# Editing a minibinder against a Paenibacillus rhodanese domain-containing protein

The target was a rhodanese domain-containing protein from Paenibacillus.

Target sequence: MKYIVPLLMLLALVTGCSGGSDEGSPEASEFLASKGYTVVSHKGGVVRYVLNGRLLASMPYMKDWALQEVDPTPYVGQTVEIERYVVTGHPLGAGEINVSVFLSGGKPIGGISFPPGESSEEASRSLDGRTLEEVTGKPMEAWQAEWLAKYGG

Starting binder: MEELSENEKDGISNIKYFIEALRKGFEDVAAVHLQNFKFLLKDIDKYKELAEVLEEALDKEDFKALIEFYKENKEDFPELKDFIESIEQ

This is the structural model for those sequences.
């Protein structure tokens, strides 16, 4: 009667819950809602990296960070997580829009968006839908030269 | 030839950046792109051998296995054509 079976059942229950989060981070969903966007779904999976100078000097990360209009230096050495969502109510269109939320320490620190039907890096825009030229006020070549002079290392 | 899903497009774009980083000798950047590729495509059997080939490219810091993989699998991986051609230039 004094059974190992109950302990094995408890272990099985714990191990059965280790799947990835289909809902994403509540903090990221709340962040998107605070911008006026309605979350339709989480696209599944978390992409992550530890920010360093080589990443800041490499696509797509230099564009991602330039689109945030913040100094990336305080985030060097931190793990950045990227969660991807589908939203509606976004400035880029009446339909569904793909967005990414960047998190550090579980807290949203920024994001990007994509034109309708797009999810590739070449198409990325600021979270509110502006192009890199609109954000920086410069064509890509000029912006990239300045960015690499400042953060390329 | 079937259309790529959004996850496939996103995962495959990491191959471009993997190649660019590895050509510069930036193993740490290349490793991030390999990790992202594997994470995005882990549930699709089609990409499992390609992931191993990219790991070999990272370990050896050369693209021989990747080029050979493409030549043997062109019909299944038309999306790799431009990336492979970029290596050979």
């Amino acid at each position: 009667m004094k059974y190992i079976v109950p302990l094995l059942m408890l272990l099985a229950l714990v191990t059965g819950c280790s799947g990835g989060s289909d809902e994403g981070s509540p903090e990221a969903s709340e962040f998107l809602a605070s911008k006026g966007y309605t979350v339709v779904s989480h696209k599944g999976g978390v992409v992550r990296y530890v920010l360093n100078g080589r990443l800041l000097a490499s696509m797509p990360y230099m564009k991602d960070w330039a689109l945030q209009e913040v100094d990336p230096t305080p985030y060097v050495g931190q793990t950045v997580e990227i969660e991807r969502y589908v939203v509606t109510g976004h400035p880029l269109g009446a339909g569904e829009i793909n967005v990414s939320v960047f998190l550090s320490g579980g807290k949203p620190i920024g994001g990007i968006s994509f034109p309708p039907g797009e999810s590739s890096e070449e198409a990325s825009r600021s979270l509110d839908g502006r192009t890199l030229e609109e954000v920086t006020g410069k064509p890509m070549e000029a912006w990239q030269a300045e960015w690499l002079a400042k953060y390329g290392g | 030839m079937e259309e790529l899903s959004e996850n496939e497009k996103d995962g495959i774009s990491n191959i471009k950046y993997f190649i660019e980083a590895l050509r510069k000798g930036f193993e740490d950047v290349a490793a991030v792109h390999l990790q992202n590729f594997k994470f995005l495509l882990k549930d699709i059997d089609k990409y499992k051998e390609l992931a191993e080939v990219l790991e070999e490219a990272l370990d050896k810091e050369d693209f021989k296995a990747l080029i050979e993989f493409y030549k043997e699998n062109k019909e299944d991986f038309p999306e790799l054509k431009d990336f492979i051609e970029s290596i050979e230039q």

All structures and outcomes here were computed, and none was confirmed by experiment.

## Candidate 1: E6R, F26Q, F39L

Binder Glu6 formed a salt bridge with target Lys43, Phe26 lay against target Arg54, and Phe39 covered target Gly45 and Val46. Incorporating E6R, F26Q and F39L was predicted to leave affinity about unchanged, so the starting binder remained the working design.

Arg6 traded the salt bridge for a backbone hydrogen bond with target Ser119, Gln26 still met target Arg54, and Leu39 only grazed the target strand. Losses and gains may have balanced.

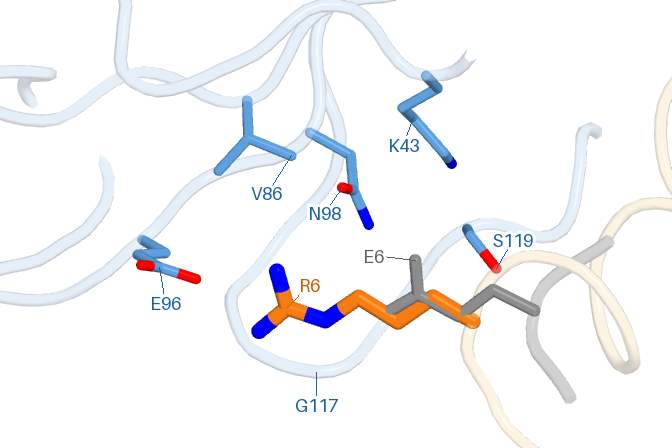
E6R near target Lys43 and Ser119, with the old side chain gray, the new one orange and target residues blue. In every panel, a dashed line is a polar contact in that particular model; the text follows the consensus of the predictions, so the two can differ.

## Candidate 2: K24R, F26Y, F39Y

Binder Lys24 had no steady partner, while the phenylalanines touched target Arg54, Gly45 and Val46. The K24R, F26Y, F39Y variant seemed, as modelled, to bind more strongly, and became the working design.

Tyr26 stayed against target Arg54, while Arg24 and Tyr39 hydrogen-bonded to the target backbone at Ala57 and Gly45, respectively. Either bond could have helped; tyrosine adds a hydroxyl without sacrificing the ring.

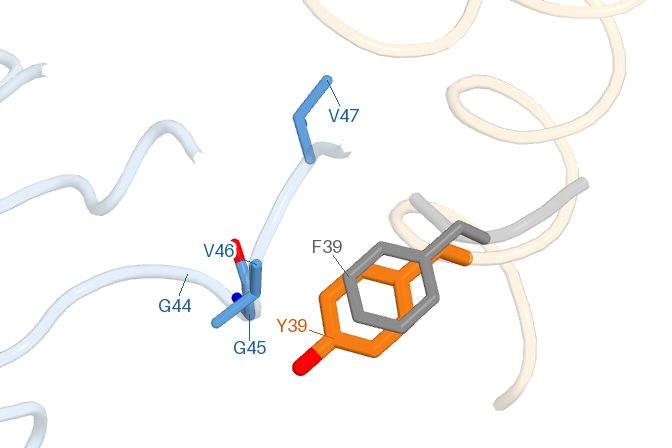
F39Y beside target Gly45 and Val46.

## Candidate 3: R24A, E27F, V32A

Binder Arg24 bonded to target Ala57, Glu27 paired with target Arg54, and Val32 rested on target Tyr49. In silico, affinity declined sharply with R24A, E27F and V32A, and the edits were dropped.

The binder could not be placed reliably. Removing a hydrogen bond, a charge pair and nonpolar bulk together may have been too much.

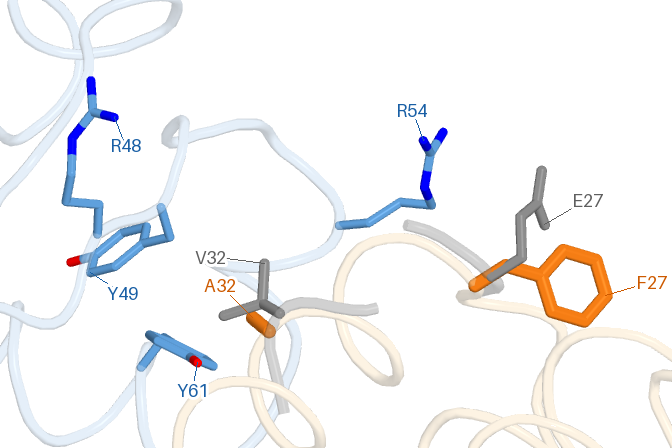
V32A and E27F near target Tyr49 and Arg54.

## Candidate 4: E6D, N36T, D59E

Binder Glu6 engaged target Lys43 and Asn98, Asn36 touched target Val47, and Asp59 had no steady contact. Introducing E6D, N36T and D59E made little difference to predicted affinity, and the working design stood.

Asp6 kept the salt bridge to target Lys43 and Thr36 still touched target Val47, which probably explained the tolerance.

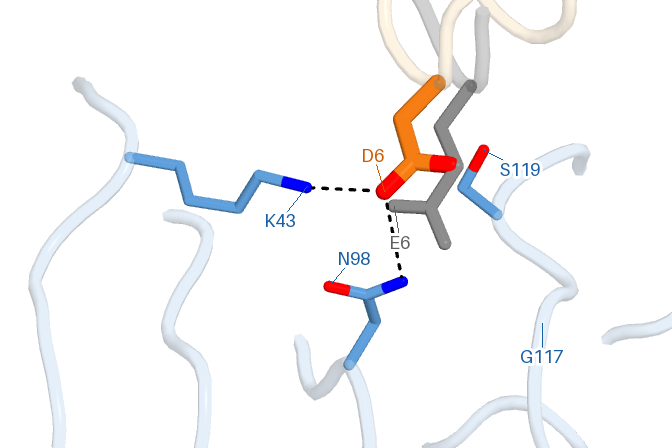
E6D near target Lys43, Asn98 and Ser119.

## Candidate 5: R24I, V29I, Y39K

Binder Arg24 and Tyr39 bonded to the target backbone, and Val29 nestled against target Arg54 and Leu55. The R24I, V29I, Y39K variant appeared in prediction to bind far less strongly than the working design, and was set aside.

No dependable arrangement emerged. Lost backbone bonds or crowding at binder position 29 were plausible causes.

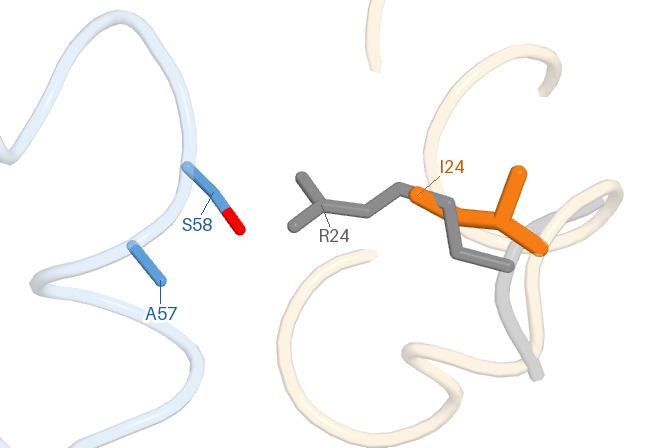
R24I, laid onto the earlier design's pose, near target Ala57 and Ser58.

## Candidate 6: E27D, V29T, Y39R

Binder Glu27 paired with target Arg54, Val29 touched target Arg54 and Leu55, and Tyr39 bonded to target Gly45. Computed affinity declined with E27D, V29T and Y39R, so none was kept.

The shorter Asp27 lost its salt bridge, Thr29 retained only target Leu55, and Arg39 approached target Arg48. Repulsion between those arginines may have compounded the lost contacts.

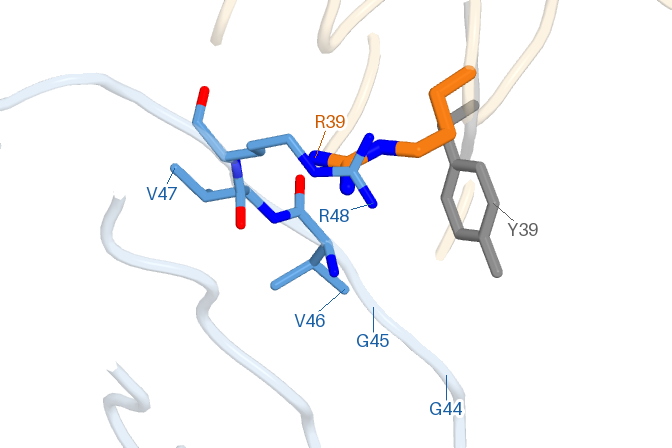
Y39R near target Gly45 and Arg48.

## Candidate 7: K9P, N36R, Y39V

Binder Lys9 lacked a steady contact, Asn36 lay on target Val47, and Tyr39 engaged target Gly45. Incorporating K9P, N36R and Y39V was predicted to boost affinity, and all were carried forward.

Arg36 reached target Tyr61 and formed a salt bridge with target Glu121, despite nearing the positive target Arg84. Val39 met target Val46, and Pro9 had no partner. Binder Asp10 and Val32 also gained contacts, while Glu27 lost its salt bridge. The gains apparently outweighed the losses.

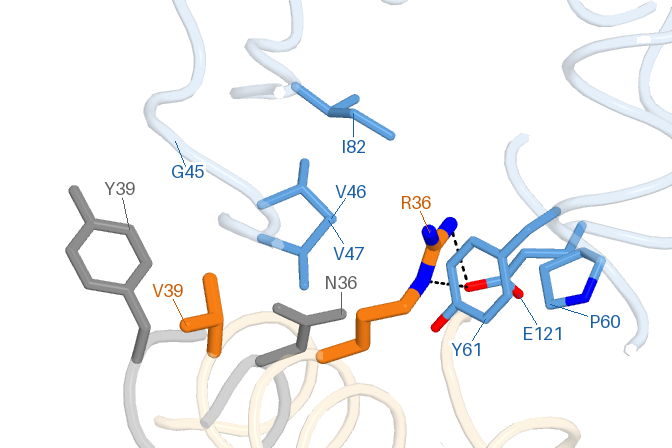
N36R and Y39V near target Val46, Tyr61 and Glu121.

## Candidate 8: S13V, R24N, H33F

Binder Ser13 hydrogen-bonded to target Glu122, Arg24 to target Ala57, and His33 to target Met59 and Tyr61. As modelled, the S13V, R24N, H33F variant seemed to bind much more weakly, and was discarded.

Its placement was uncertain. Valine and phenylalanine side chains cannot form those hydrogen bonds, which may have contributed.

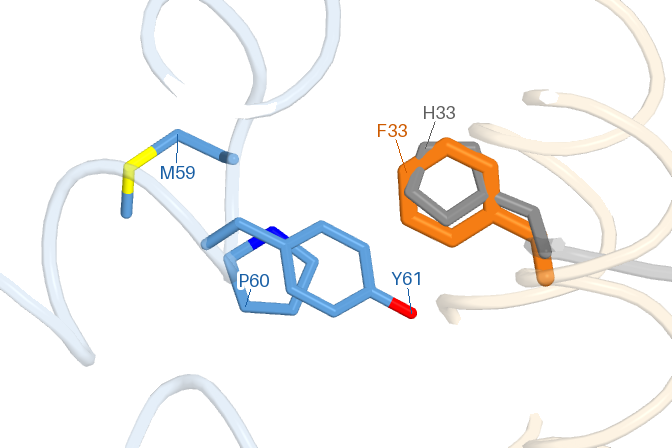
H33F near target Met59, Pro60 and Tyr61.

## Candidate 9: S5T, Y26N, H33Y

Binder Ser5 had no regular partner, Tyr26 leaned on target Arg54, and His33 bonded to target Met59 and Tyr61. In silico, affinity fell steeply with S5T, Y26N and H33Y, leaving the working design unchanged.

There was no trustworthy complex to inspect. A larger ring at binder position 33 had again accompanied a large loss, suggesting limited room, although Y26N could also have mattered.

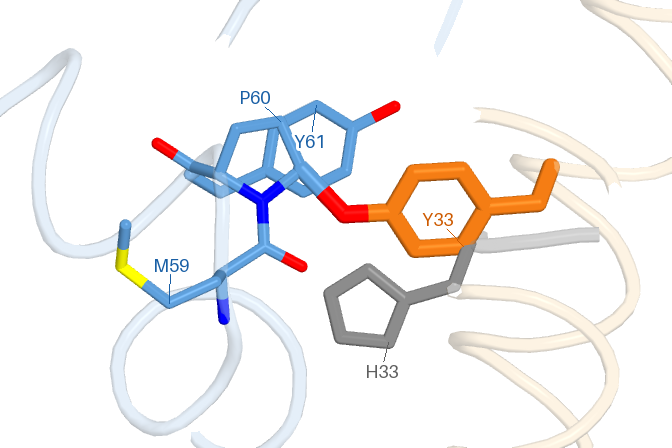
H33Y near target Met59, Pro60 and Tyr61.

## Candidate 10: N14F, Y26W, V39I

Binder Asn14 made no lasting contact, Tyr26 touched target Arg54, and Val39 touched target Val46. Adding N14F, Y26W and V39I raised predicted affinity, giving a new working design.

Phe14 settled against target Pro60 and Glu121, Trp26 against target Arg54, and Ile39 against target Gly45 and Val47. The larger side chains probably buried more surface. Binder Arg24 lost its backbone hydrogen bond, which therefore seemed dispensable here.

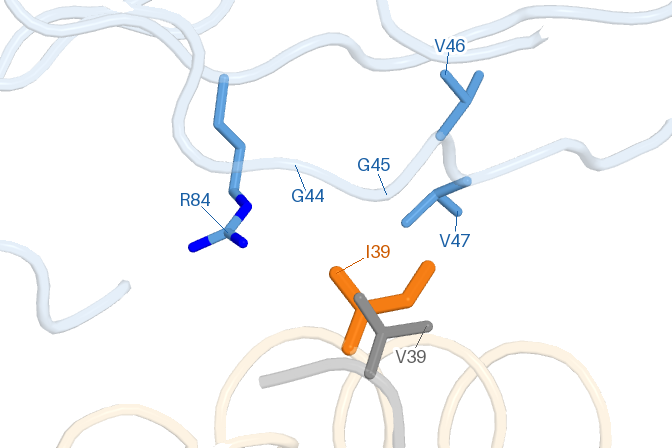
V39I near target Gly45, Val46 and Val47.

## Candidate 11: Y17Q, G25S, I39T

Binder Tyr17 covered target Met59 and Pro60 and bonded to target Glu122. Binder Gly25 brushed target Arg54, and Ile39 lay on target Gly45 and Val47. The Y17Q, G25S, I39T variant appeared to bind far less strongly in the prediction, and was not kept.

No clear binding geometry emerged. Putting polar side chains at positions 17 and 39 may have stripped away useful nonpolar packing.

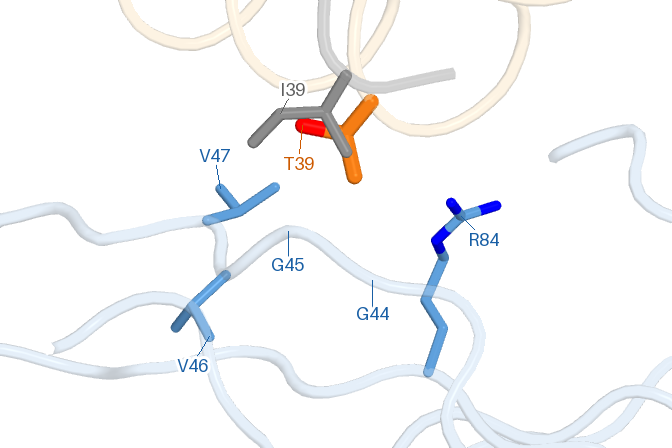
I39T near target Gly45 and Val47.

## Candidate 12: E6Q, V29K, K42R

Binder Glu6 by now had no steady partner, Val29 sat against target Arg54 and Leu55, and Lys42 bonded to the backbone of target Lys43. Computed affinity dropped greatly with E6Q, V29K and K42R, and the working design stood.

The new contacts could not be resolved. Lys29 was a reasonable suspect, since it would bring positive charge beside an arginine and a leucine.

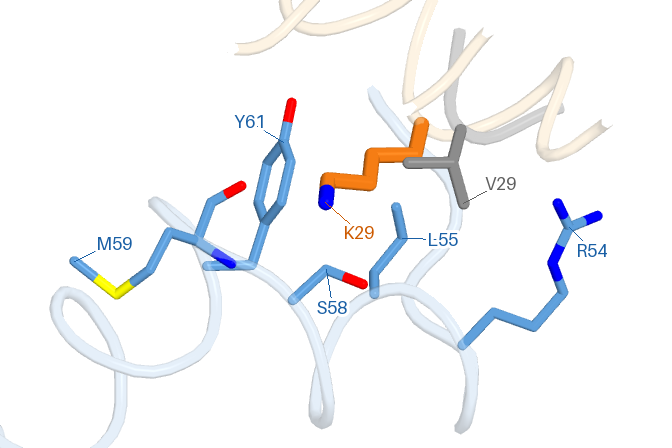
V29K near target Arg54 and Leu55.

## Candidate 13: E6D, S13L, H33D

Binder Glu6 remained unpaired, Ser13 bonded to target Glu122, and His33 both touched and hydrogen-bonded to target Tyr61. Incorporating E6D, S13L and H33D was predicted to boost affinity, and this became the working design.

Leu13 lay against target Glu122, Asp33 kept a hydrogen bond to target Tyr61, and Asp6 stayed free. Binder Asp10 moved from target Ser119 to Ser120, and binder Tyr17 lost its bond to target Glu122. A compact polar residue seemed to suit position 33, though its contribution was not isolated.

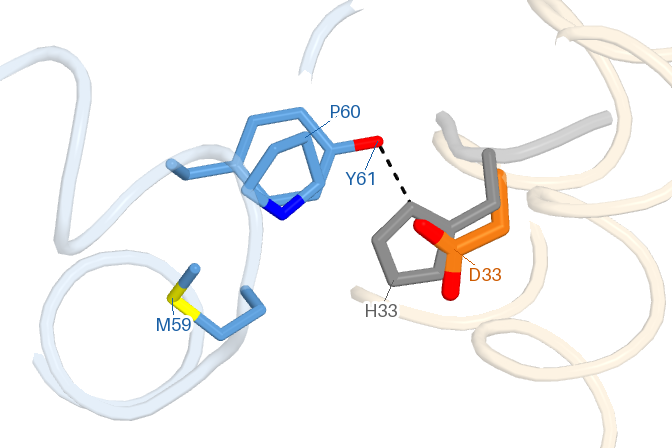
H33D near target Pro60 and Tyr61.

## Candidate 14: D10S, I39Y, D45P

Binder Asp10 bonded to target Ser120 and Glu121, Ile39 now only skimmed target Gly45 and Val46, and binder Asp45 had no steady contact. The D10S, I39Y, D45P variant seemed, as modelled, to bind about as strongly as the working design, and was not adopted.

Tyr39 spread across target Lys43 through Val46 and reached target Arg84, but Ser10 lacked the aspartate's hydrogen bonds. These changes may have cancelled.

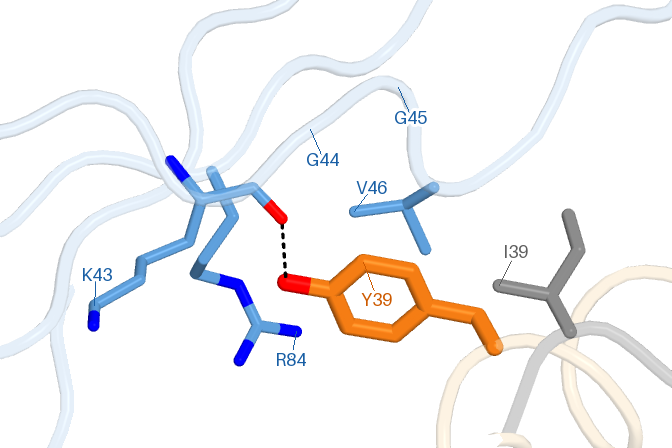
I39Y near target Lys43, Gly45 and Arg84.

## Candidate 15: R24Q, E27R, R36M

Binder Arg24 and Glu27 lightly touched target Ala57 and Arg54, respectively, while binder Arg36 engaged target Val46, Val47 and Glu121. In silico, affinity with R24Q, E27R and R36M was on par with the working design, which was retained.

Gln24 and Arg27 had no steady partners, and Met36 kept only target Val47. The binder shifted, losing contacts at Asp10 and Leu13 but pairing its Glu8 with target Lys43, perhaps in compensation.

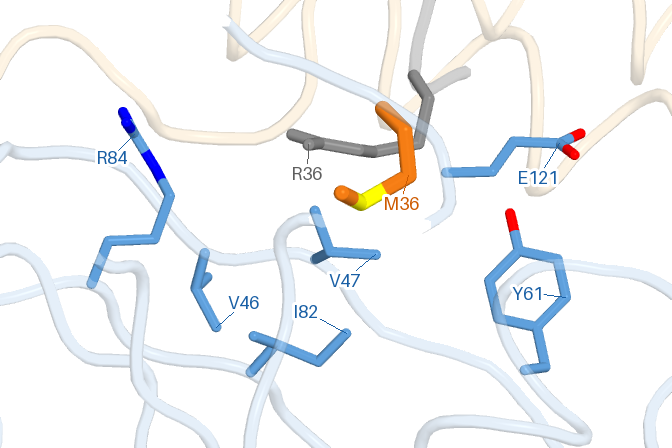
R36M near target Val47, Arg84 and Glu121.

## The resulting design and what the target wants

Candidate 13 was the best overall, with predicted binding far stronger than at the start. It carried E6D, K9P, S13L, N14F, K24R, F26W, H33D, N36R and F39I.

Final binder: MEELSDNEPDGILFIKYFIEALRRGWEDVAAVDLQRFKILLKDIDKYKELAEVLEEALDKEDFKALIEFYKENKEDFPELKDFIESIEQ

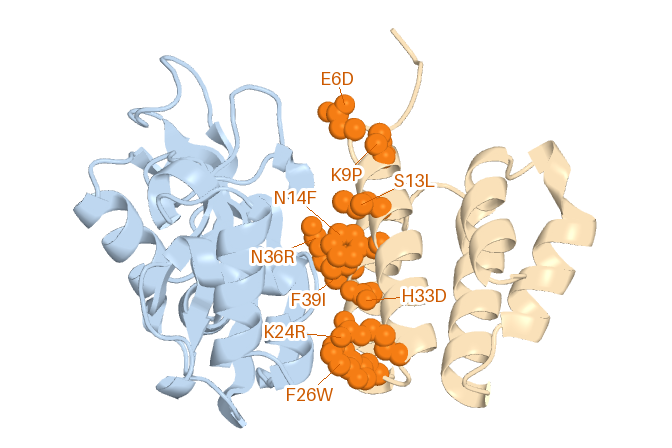
The final complex, with the target pale blue, the binder pale orange and side chains that differ from the start as orange spheres.

Because edits came in groups, preferences at single positions remained inferences. The predictions favored a nonpolar core: aromatic binder residues 14 and 17 over target Pro60, and valines at binder positions 29 and 32 against target Leu55, with Val32 also meeting target Tyr49 and Tyr61. Target Arg54 was held by a ring at binder position 26, where glutamine was also tolerated, and by a salt bridge from the unedited binder Asp28.

Around that core, they favored hydrogen bonds from binder Asp10 to target Ser120 and Glu121, binder Leu13 against target Glu122, and a compact hydrogen-bonding residue at binder position 33 facing target Tyr61. Along the target strand around Val46, binder position 36 suited arginine without requiring it, and position 39 accepted aliphatic or aromatic side chains.

The predictions disfavored designs with phenylalanine or tyrosine at binder position 33, with lysine, arginine or threonine at 39, or with any of the tested replacements for Tyr17, Val29 or Val32.